User: How can a nanobody grip a patch where greasy helical side chains sit among acidic and polar groups? The target is phosphoenolpyruvate--glycerone phosphotransferase from Bacillales.

Target sequence: MTQKVGIIIVSHSFQIGEGVKVLIDQVIEDVPISLACGTEDNDIGTSIEKIQGAIEQVASDSGAIIFYDLGSAKMNAEMAIELLESSSIRIAEEIPVVEGSYIAAVESNLGKSLEEIMSSLEKIKINM

Starting nanobody: QVQLVETGGGLVQAGGSLRLSCVASGGNVIIGFSGWFRQAPGKERDFVAGIVYLINIAYYQDSVKGRFTISRDNAKNTVYLQMNSLKPEDTAVYYCKAIVRPRSRITGRIDVWGRGTLVTVSS

Predicted starting complex, target first:
Amino acid sequence: MTQKVGIIIVSHSFQIGEGVKVLIDQVIEDVPISLACGTEDNDIGTSIEKIQGAIEQVASDSGAIIFYDLGSAKMNAEMAIELLESSSIRIAEEIPVVEGSYIAAVESNLGKSLEEIMSSLEKIKINM
Amino acid sequence: QVQLVETGGGLVQAGGSLRLSCVASGGNVIIGFSGWFRQAPGKERDFVAGIVYLINIAYYQDSVKGRFTISRDNAKNTVYLQMNSLKPEDTAVYYCKAIVRPRSRITGRIDVWGRGTLVTVSS
């Protein structure tokens, strides 16, 4: 019970990732949160290497959830997960990055399991 | 700075009801979370119920779901815990917690606890 479910925010924009983290930090302090935002040169985009590092920052036996802003980030997140071992990492598919990561951080802070949090997130999926 | 004052504790028979109140004062702050925790003798302080203000979602410990209701009155900076169908195992000191930030700043986080109010549920 020493680690809480980790939150990983993948965004094409550094400013988006930082902004979301500021919102979460208003009410949460003990949840592992990491960012993987921008390319390796900090341009608009995502980086598999940054996502791998962000996973490693928060990974534990309790697992972690990746939230992403735009579609191509999902593919890079999937590739980053394949390159790592021994981690229970879920991608929050079709879930808004702001609302999803905020709710997940709150529920992780309350000690909810990865599966409980994923179940809560199903309620806010985007229906396109 | 910010102070939390709980009221409403006391002695009640099993099956009875109590309403706890927690007033936040001293504040040039914005409240992001308000909630209740309880500590029975010899046990750690446990979460009971809480409201996360930005998303307006209330969360409850499983053992109190359906019996306890958390609510708030933003105009009075007050959070309430309506406790119905009380059981002897609900006996504890109930603490109010708030997480606030200074109104003038985007960042900044202050965790505030009340001093607690005793609830005793007799059989």

Advisor: It has to cover nonpolar surface without stranding charges away from water or a partner. Every structure and binding outcome here is computed, not measured. Numbering runs sequentially along each chain, without an antibody scheme. Mutations are always in the binder, and each candidate is compared with its parent, the best design so far.

User: What does Y59E with I99V do to the strength of the complex?

Advisor: It is predicted to weaken it greatly. In CDR2, Y59 lies against target V106, E107 and L110 and hydrogen-bonds to E107, while CDR3's I99 touches target V27. The candidate has no reliable pose. Replacing a ring with an acid beside E107 plausibly hurts, but the mutations are not separated.

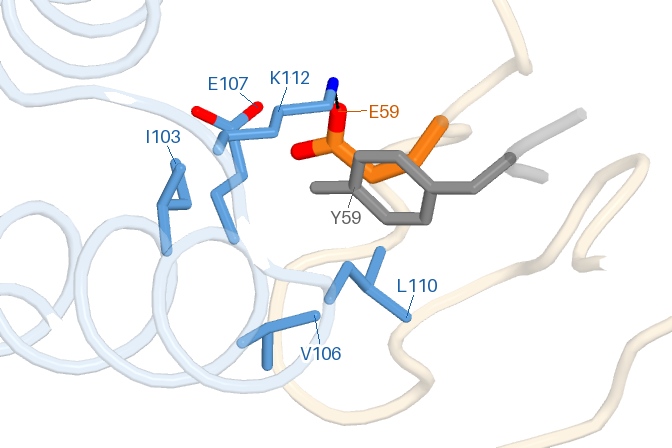
Y59E near target V106, E107 and L110, with the old side chain gray, the new one orange and target residues blue. Dashes in these pictures mark polar contacts in a single prediction; a bond that most other predictions lack is treated as absent in the text.

User: Which binds more tightly, the parent or a candidate with F33Y and V52L?

Advisor: The parent, by a wide predicted margin. CDR1's F33 grazes target V27, and CDR2's V52 rests on target Y102 and V106. Both replacements are larger, so crowding is possible, but no dependable pose emerges to show it.

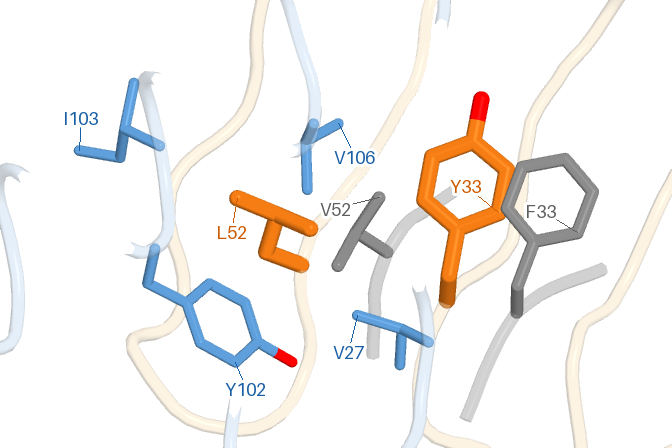
V52L and F33Y with target V27, Y102, I103 and V106.

User: How does I106Y affect affinity?

Advisor: Predicted affinity increases. This CDR3 isoleucine only brushes target V22 and Q26, and the tyrosine makes no lasting contact. However, binder T107 now meets target Q26 and the G108 backbone hydrogen-bonds to it, while R101 stops packing there. The benefit may come through loop shape. I106Y joins the parent.

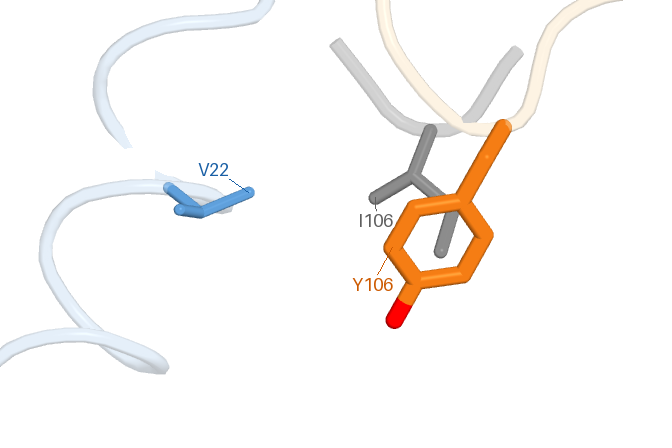
I106Y near target V22.

User: Can I order V52A without worrying about losing binding?

Advisor: No, predicted binding drops sharply. Alanine keeps target V106 but loses Y102. Binder I55 leaves target I103, and T107 and G108 leave target Q26. New contacts, including a salt bridge from binder K97 to target E29, apparently cannot compensate for looser packing.

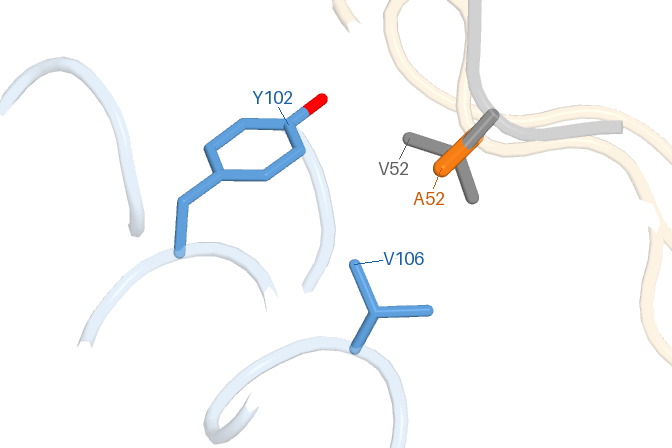
V52A with target Y102 and V106.

User: What does V52A together with I99L do to the complex?

Advisor: It weakens it in the prediction, though less than V52A alone. The same contacts disappear, but L99 reaches target E29 as well as V27. Leucine seems to soften the loss here, though the parent stays.

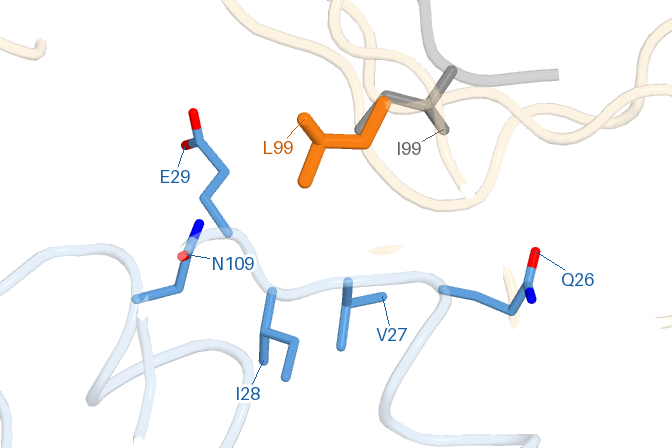
I99L near target V27, I28 and E29.

User: Which binds more tightly, the R101M and R109N candidate or the parent?

Advisor: The parent is strongly favored computationally. In CDR3, R101 skims target Q26, while R109 hydrogen-bonds to the target V27 backbone and forms a salt bridge with E29. Without them, no trustworthy pose appears. Losing two positive charges beside an acidic loop may matter, but neither mutation is isolated.

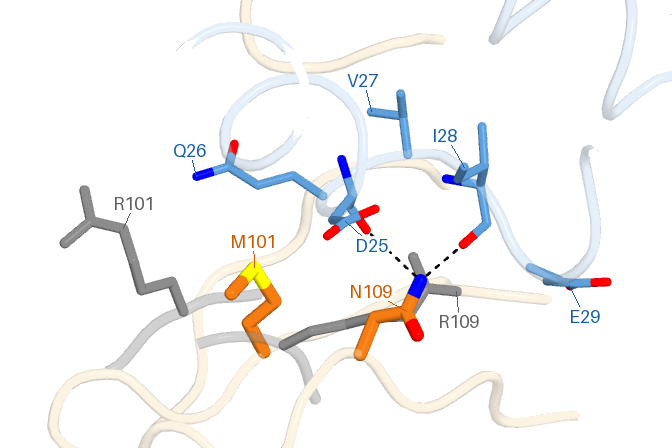
R109N and R101M near target D25, Q26, V27 and E29.

User: Evaluate the effect of V52A with I55L on affinity.

Advisor: Modelled affinity rises. The pose shifts, and A52 touches both target Y102 and V106. CDR2's L55 keeps isoleucine's contacts with target Y102 and I103 and adds E99. Binder F33 gains target V106 and L110, and the L54 backbone hydrogen-bonds to target Y102, although CDR3 gives up hydrogen bonds to Q26 and V27. Since V52A alone loses ground, leucine's different branching seems to let the smaller residue settle in. Both mutations carry forward.

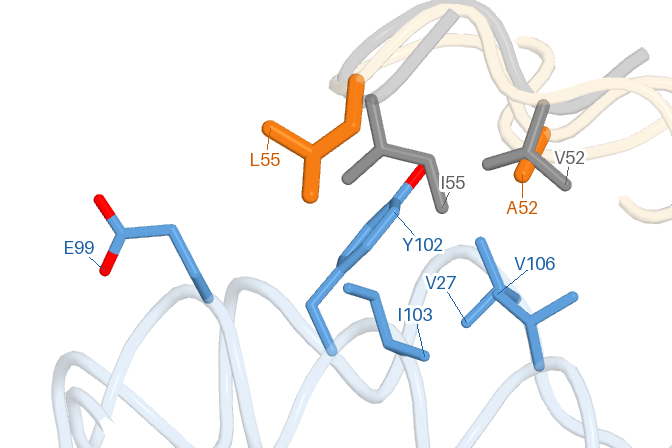
I55L and V52A with target E99, Y102, I103 and V106.

User: Can I order R109K without losing binding?

Advisor: Yes, binding is expected to hold steady. Lysine still lies along target I28 and E29, trading arginine's hydrogen bond to the E29 backbone for a salt bridge with D25. The exchange looks even, and the parent keeps arginine.

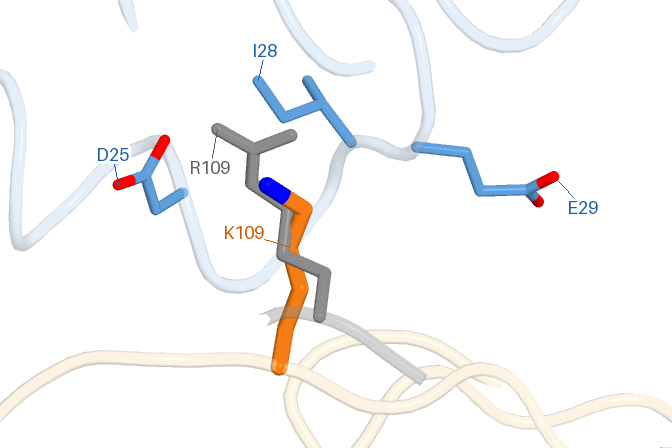
R109K with target D25, I28 and E29.

User: What do L54N and L55Y do to the strength of the complex?

Advisor: They weaken it considerably in the model. In CDR2, N54 retains the packing and backbone hydrogen bond with target Y102 but loses L23. Y55 touches the same residues as leucine, and binder I99 loses target E29. A polar amide may suit this greasy spot poorly, though the bulkier tyrosine could also be responsible.

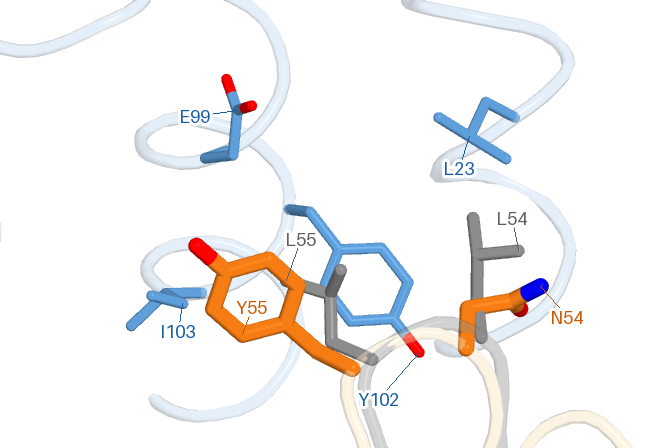
L55Y and L54N with target L23, E99, Y102 and I103.

User: Which is tighter, the parent or a candidate with G32A and Y106R?

Advisor: The parent is predicted to be far tighter. CDR1's G32 sits lightly against target Q26, V27 and Y102, and alanine presses on Q26. Binder position 106 stays peripheral, grazing target V22 instead of D25. Binder F33 loses target V106, and I99 and D111 lose target E29. The added methyl may push the partners apart, or arginine may reshape CDR3.

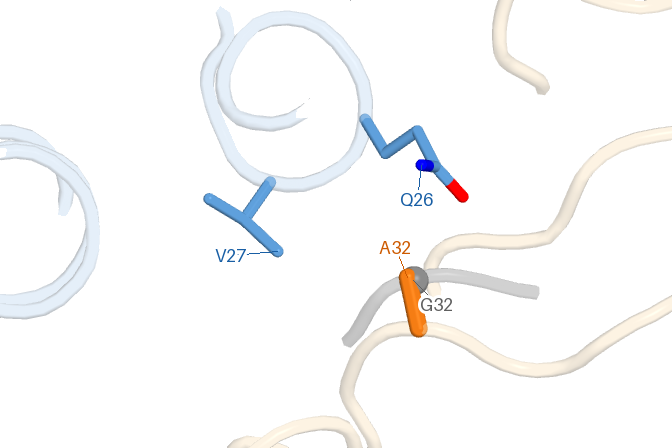
G32A with target Q26 and V27.

User: How does A52T with L54I affect affinity?

Advisor: Computed affinity falls steeply. Both residues keep their partners, target Y102 and V106 for T52 and target L23 and Y102 for I54. Yet binder F33 loses target V106 and L110, and I99 loses target E29. Branching next to the backbone, which both mutations introduce, may disturb the fit.

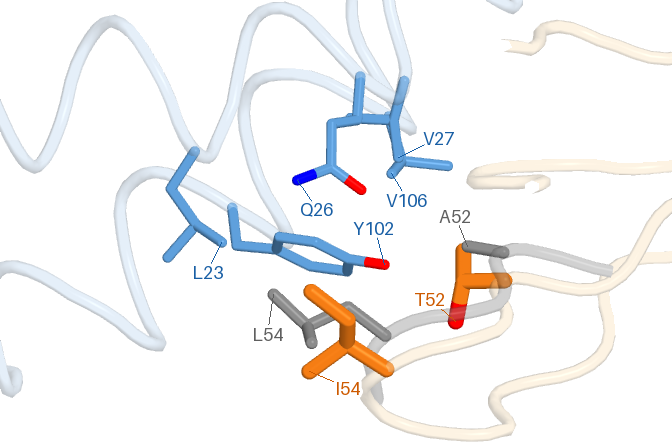
L54I and A52T with target L23, Y102 and V106.

User: Is L55T safe to order?

Advisor: No, binding likely drops, according to the prediction. Threonine keeps target Y102 but loses E99 and I103, and binder Y59 loses its hydrogen bond to target E107. The shorter, more polar side chain seems unable to span this surface.

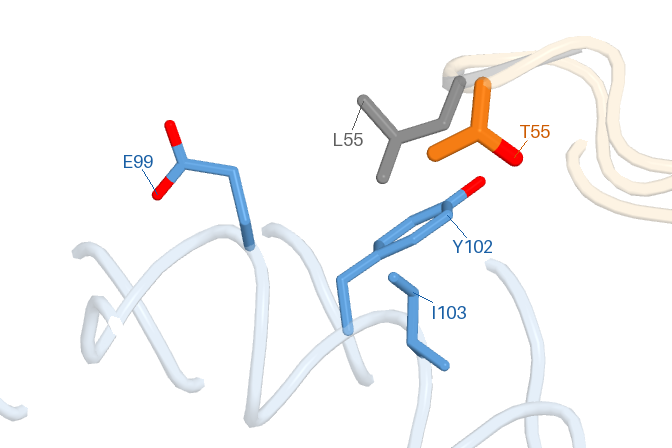
L55T with target E99, Y102 and I103.

User: What does G32T with Y106R do to the complex?

Advisor: The model has it much weaker. T32 packs against target Q26 and hydrogen-bonds to its backbone, while R106 finds no steady partner. Binder Y59 loses its hydrogen bond to target E107, and K97 and I99 lose target E29. Both candidates with Y106R also replace G32, so the cause remains unresolved.

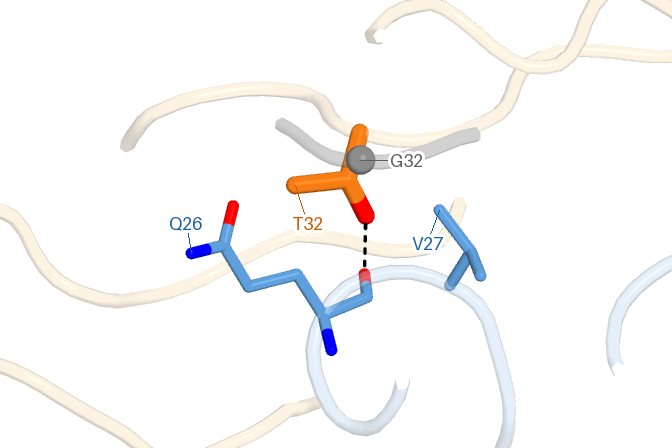
G32T with target Q26 and V27.

User: Which binds more tightly, the G32S and L54R candidate or the parent?

Advisor: The parent, with a large predicted lead. The candidate has no convincing pose. Serine adds bulk near target Q26, and arginine puts a charge where leucine meets target L23 and Y102. Either could be disruptive.

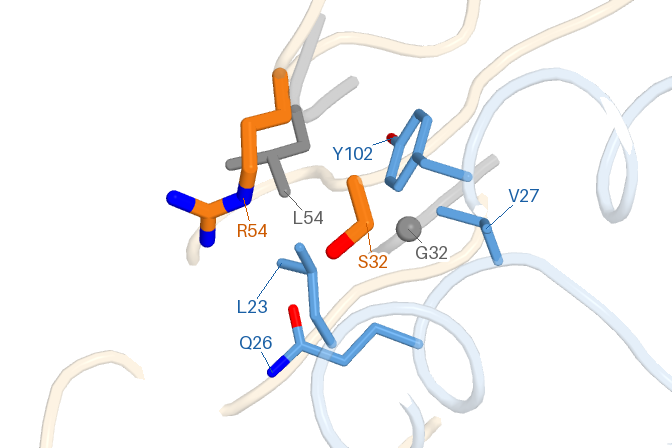
L54R and G32S with target L23, Q26, V27 and Y102.

User: Evaluate the effect of R109E on affinity.

Advisor: No discernible effect is predicted. Arginine's contacts with target I28 and E29 vanish, and glutamate makes no steady replacements. Since even charge reversal is tolerated, this position seems to contribute little in the present pose. The parent is unchanged.

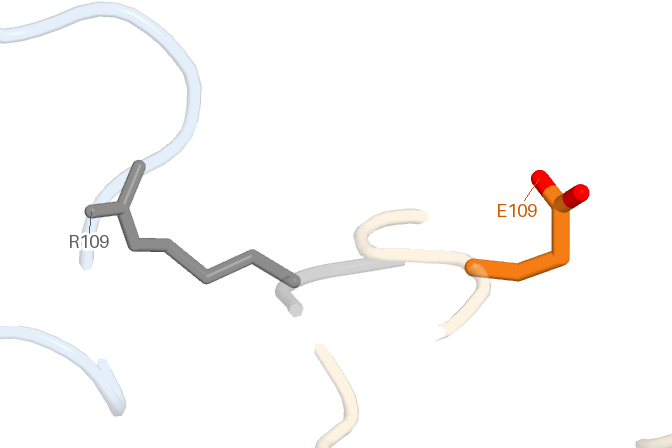
R109E, with the old binder laid onto the new pose and no target residue close enough to draw.

User: Can I order I99S without worrying about binding?

Advisor: No, expect a drop in modelled binding. Isoleucine covers target V27, I28 and E29, whereas serine just grazes Q26. Binder K97 also loses its salt bridge to target E29. A sizeable nonpolar side chain appears to anchor this loop.

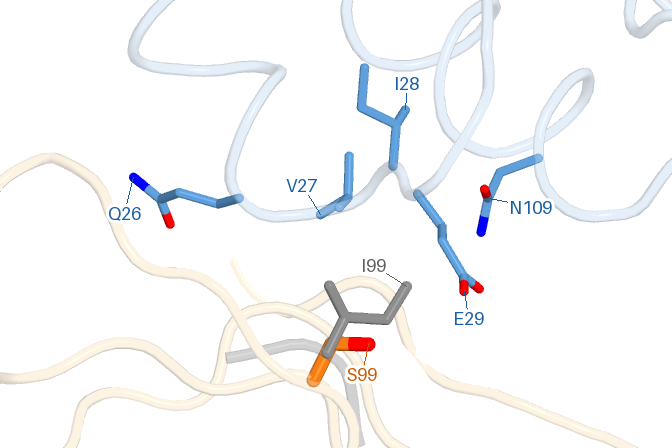
I99S near target Q26, V27, I28 and E29.

User: What do S34T and I99L do to the strength of the complex?

Advisor: They are predicted to strengthen it. L99 covers target V27, I28 and E29 just as isoleucine does, and CDR1 position 34 has no steady target contact before or after. The contacts do not explain the gain. Leucine's earlier showing beside V52A is suggestive, but neither mutation is isolated here. Both are kept.

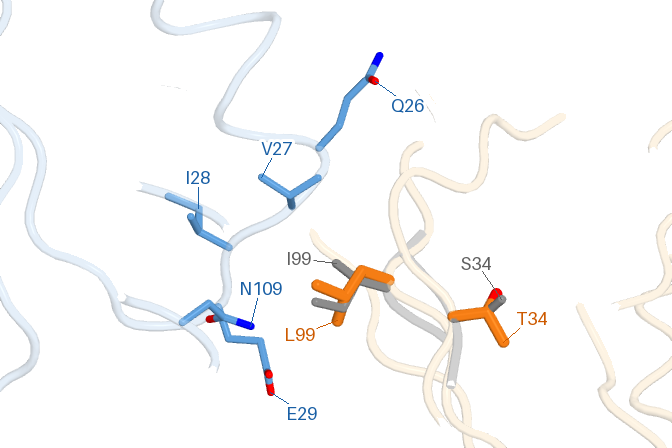
I99L and S34T near target V27, I28 and E29.

User: Which design is best overall, and what does this target want?

Advisor: The best carries S34T, V52A, I55L, I99L and I106Y. Its modelled interface is confident, and its predicted binding is far better than the starting nanobody's.

Final sequence: QVQLVETGGGLVQAGGSLRLSCVASGGNVIIGFTGWFRQAPGKERDFVAGIAYLLNIAYYQDSVKGRFTISRDNAKNTVYLQMNSLKPEDTAVYYCKALVRPRSRYTGRIDVWGRGTLVTVSS

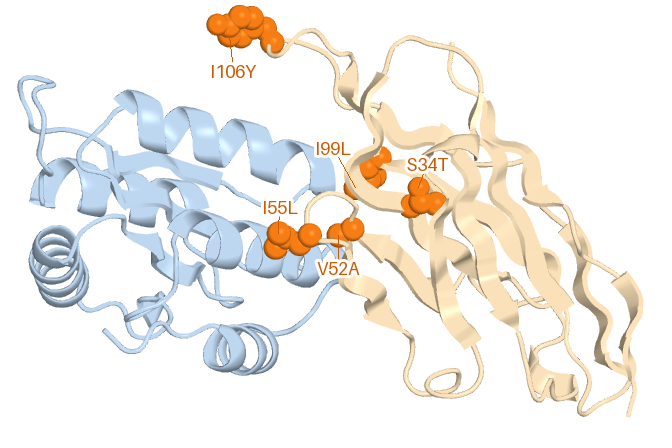
The whole final complex, target pale blue and binder pale orange, with side chains that differ from the start as orange spheres.

The predictions favor close nonpolar packing over target Y102, I103, V106 and L110. Binder A52, L54 and L55 supply it, supported by F33, F47 and I57, while Y59 adds a ring and a hydrogen bond to target E107. Alanine at 52 is favored only alongside leucine at 55.

At target V27, I28 and E29, they favor a large aliphatic residue at binder position 99. Around it, binder K97 pairs with target E29, and R101 hydrogen-bonds to the target backbone. Binder position 109 tolerates either charge, and Y106 seems to help indirectly.

The predictions argue against small polar residues at binder positions 55 and 99. With less certainty, because those mutations come in pairs, they also disfavor replacing G32, altering L54 or putting an acid at 59.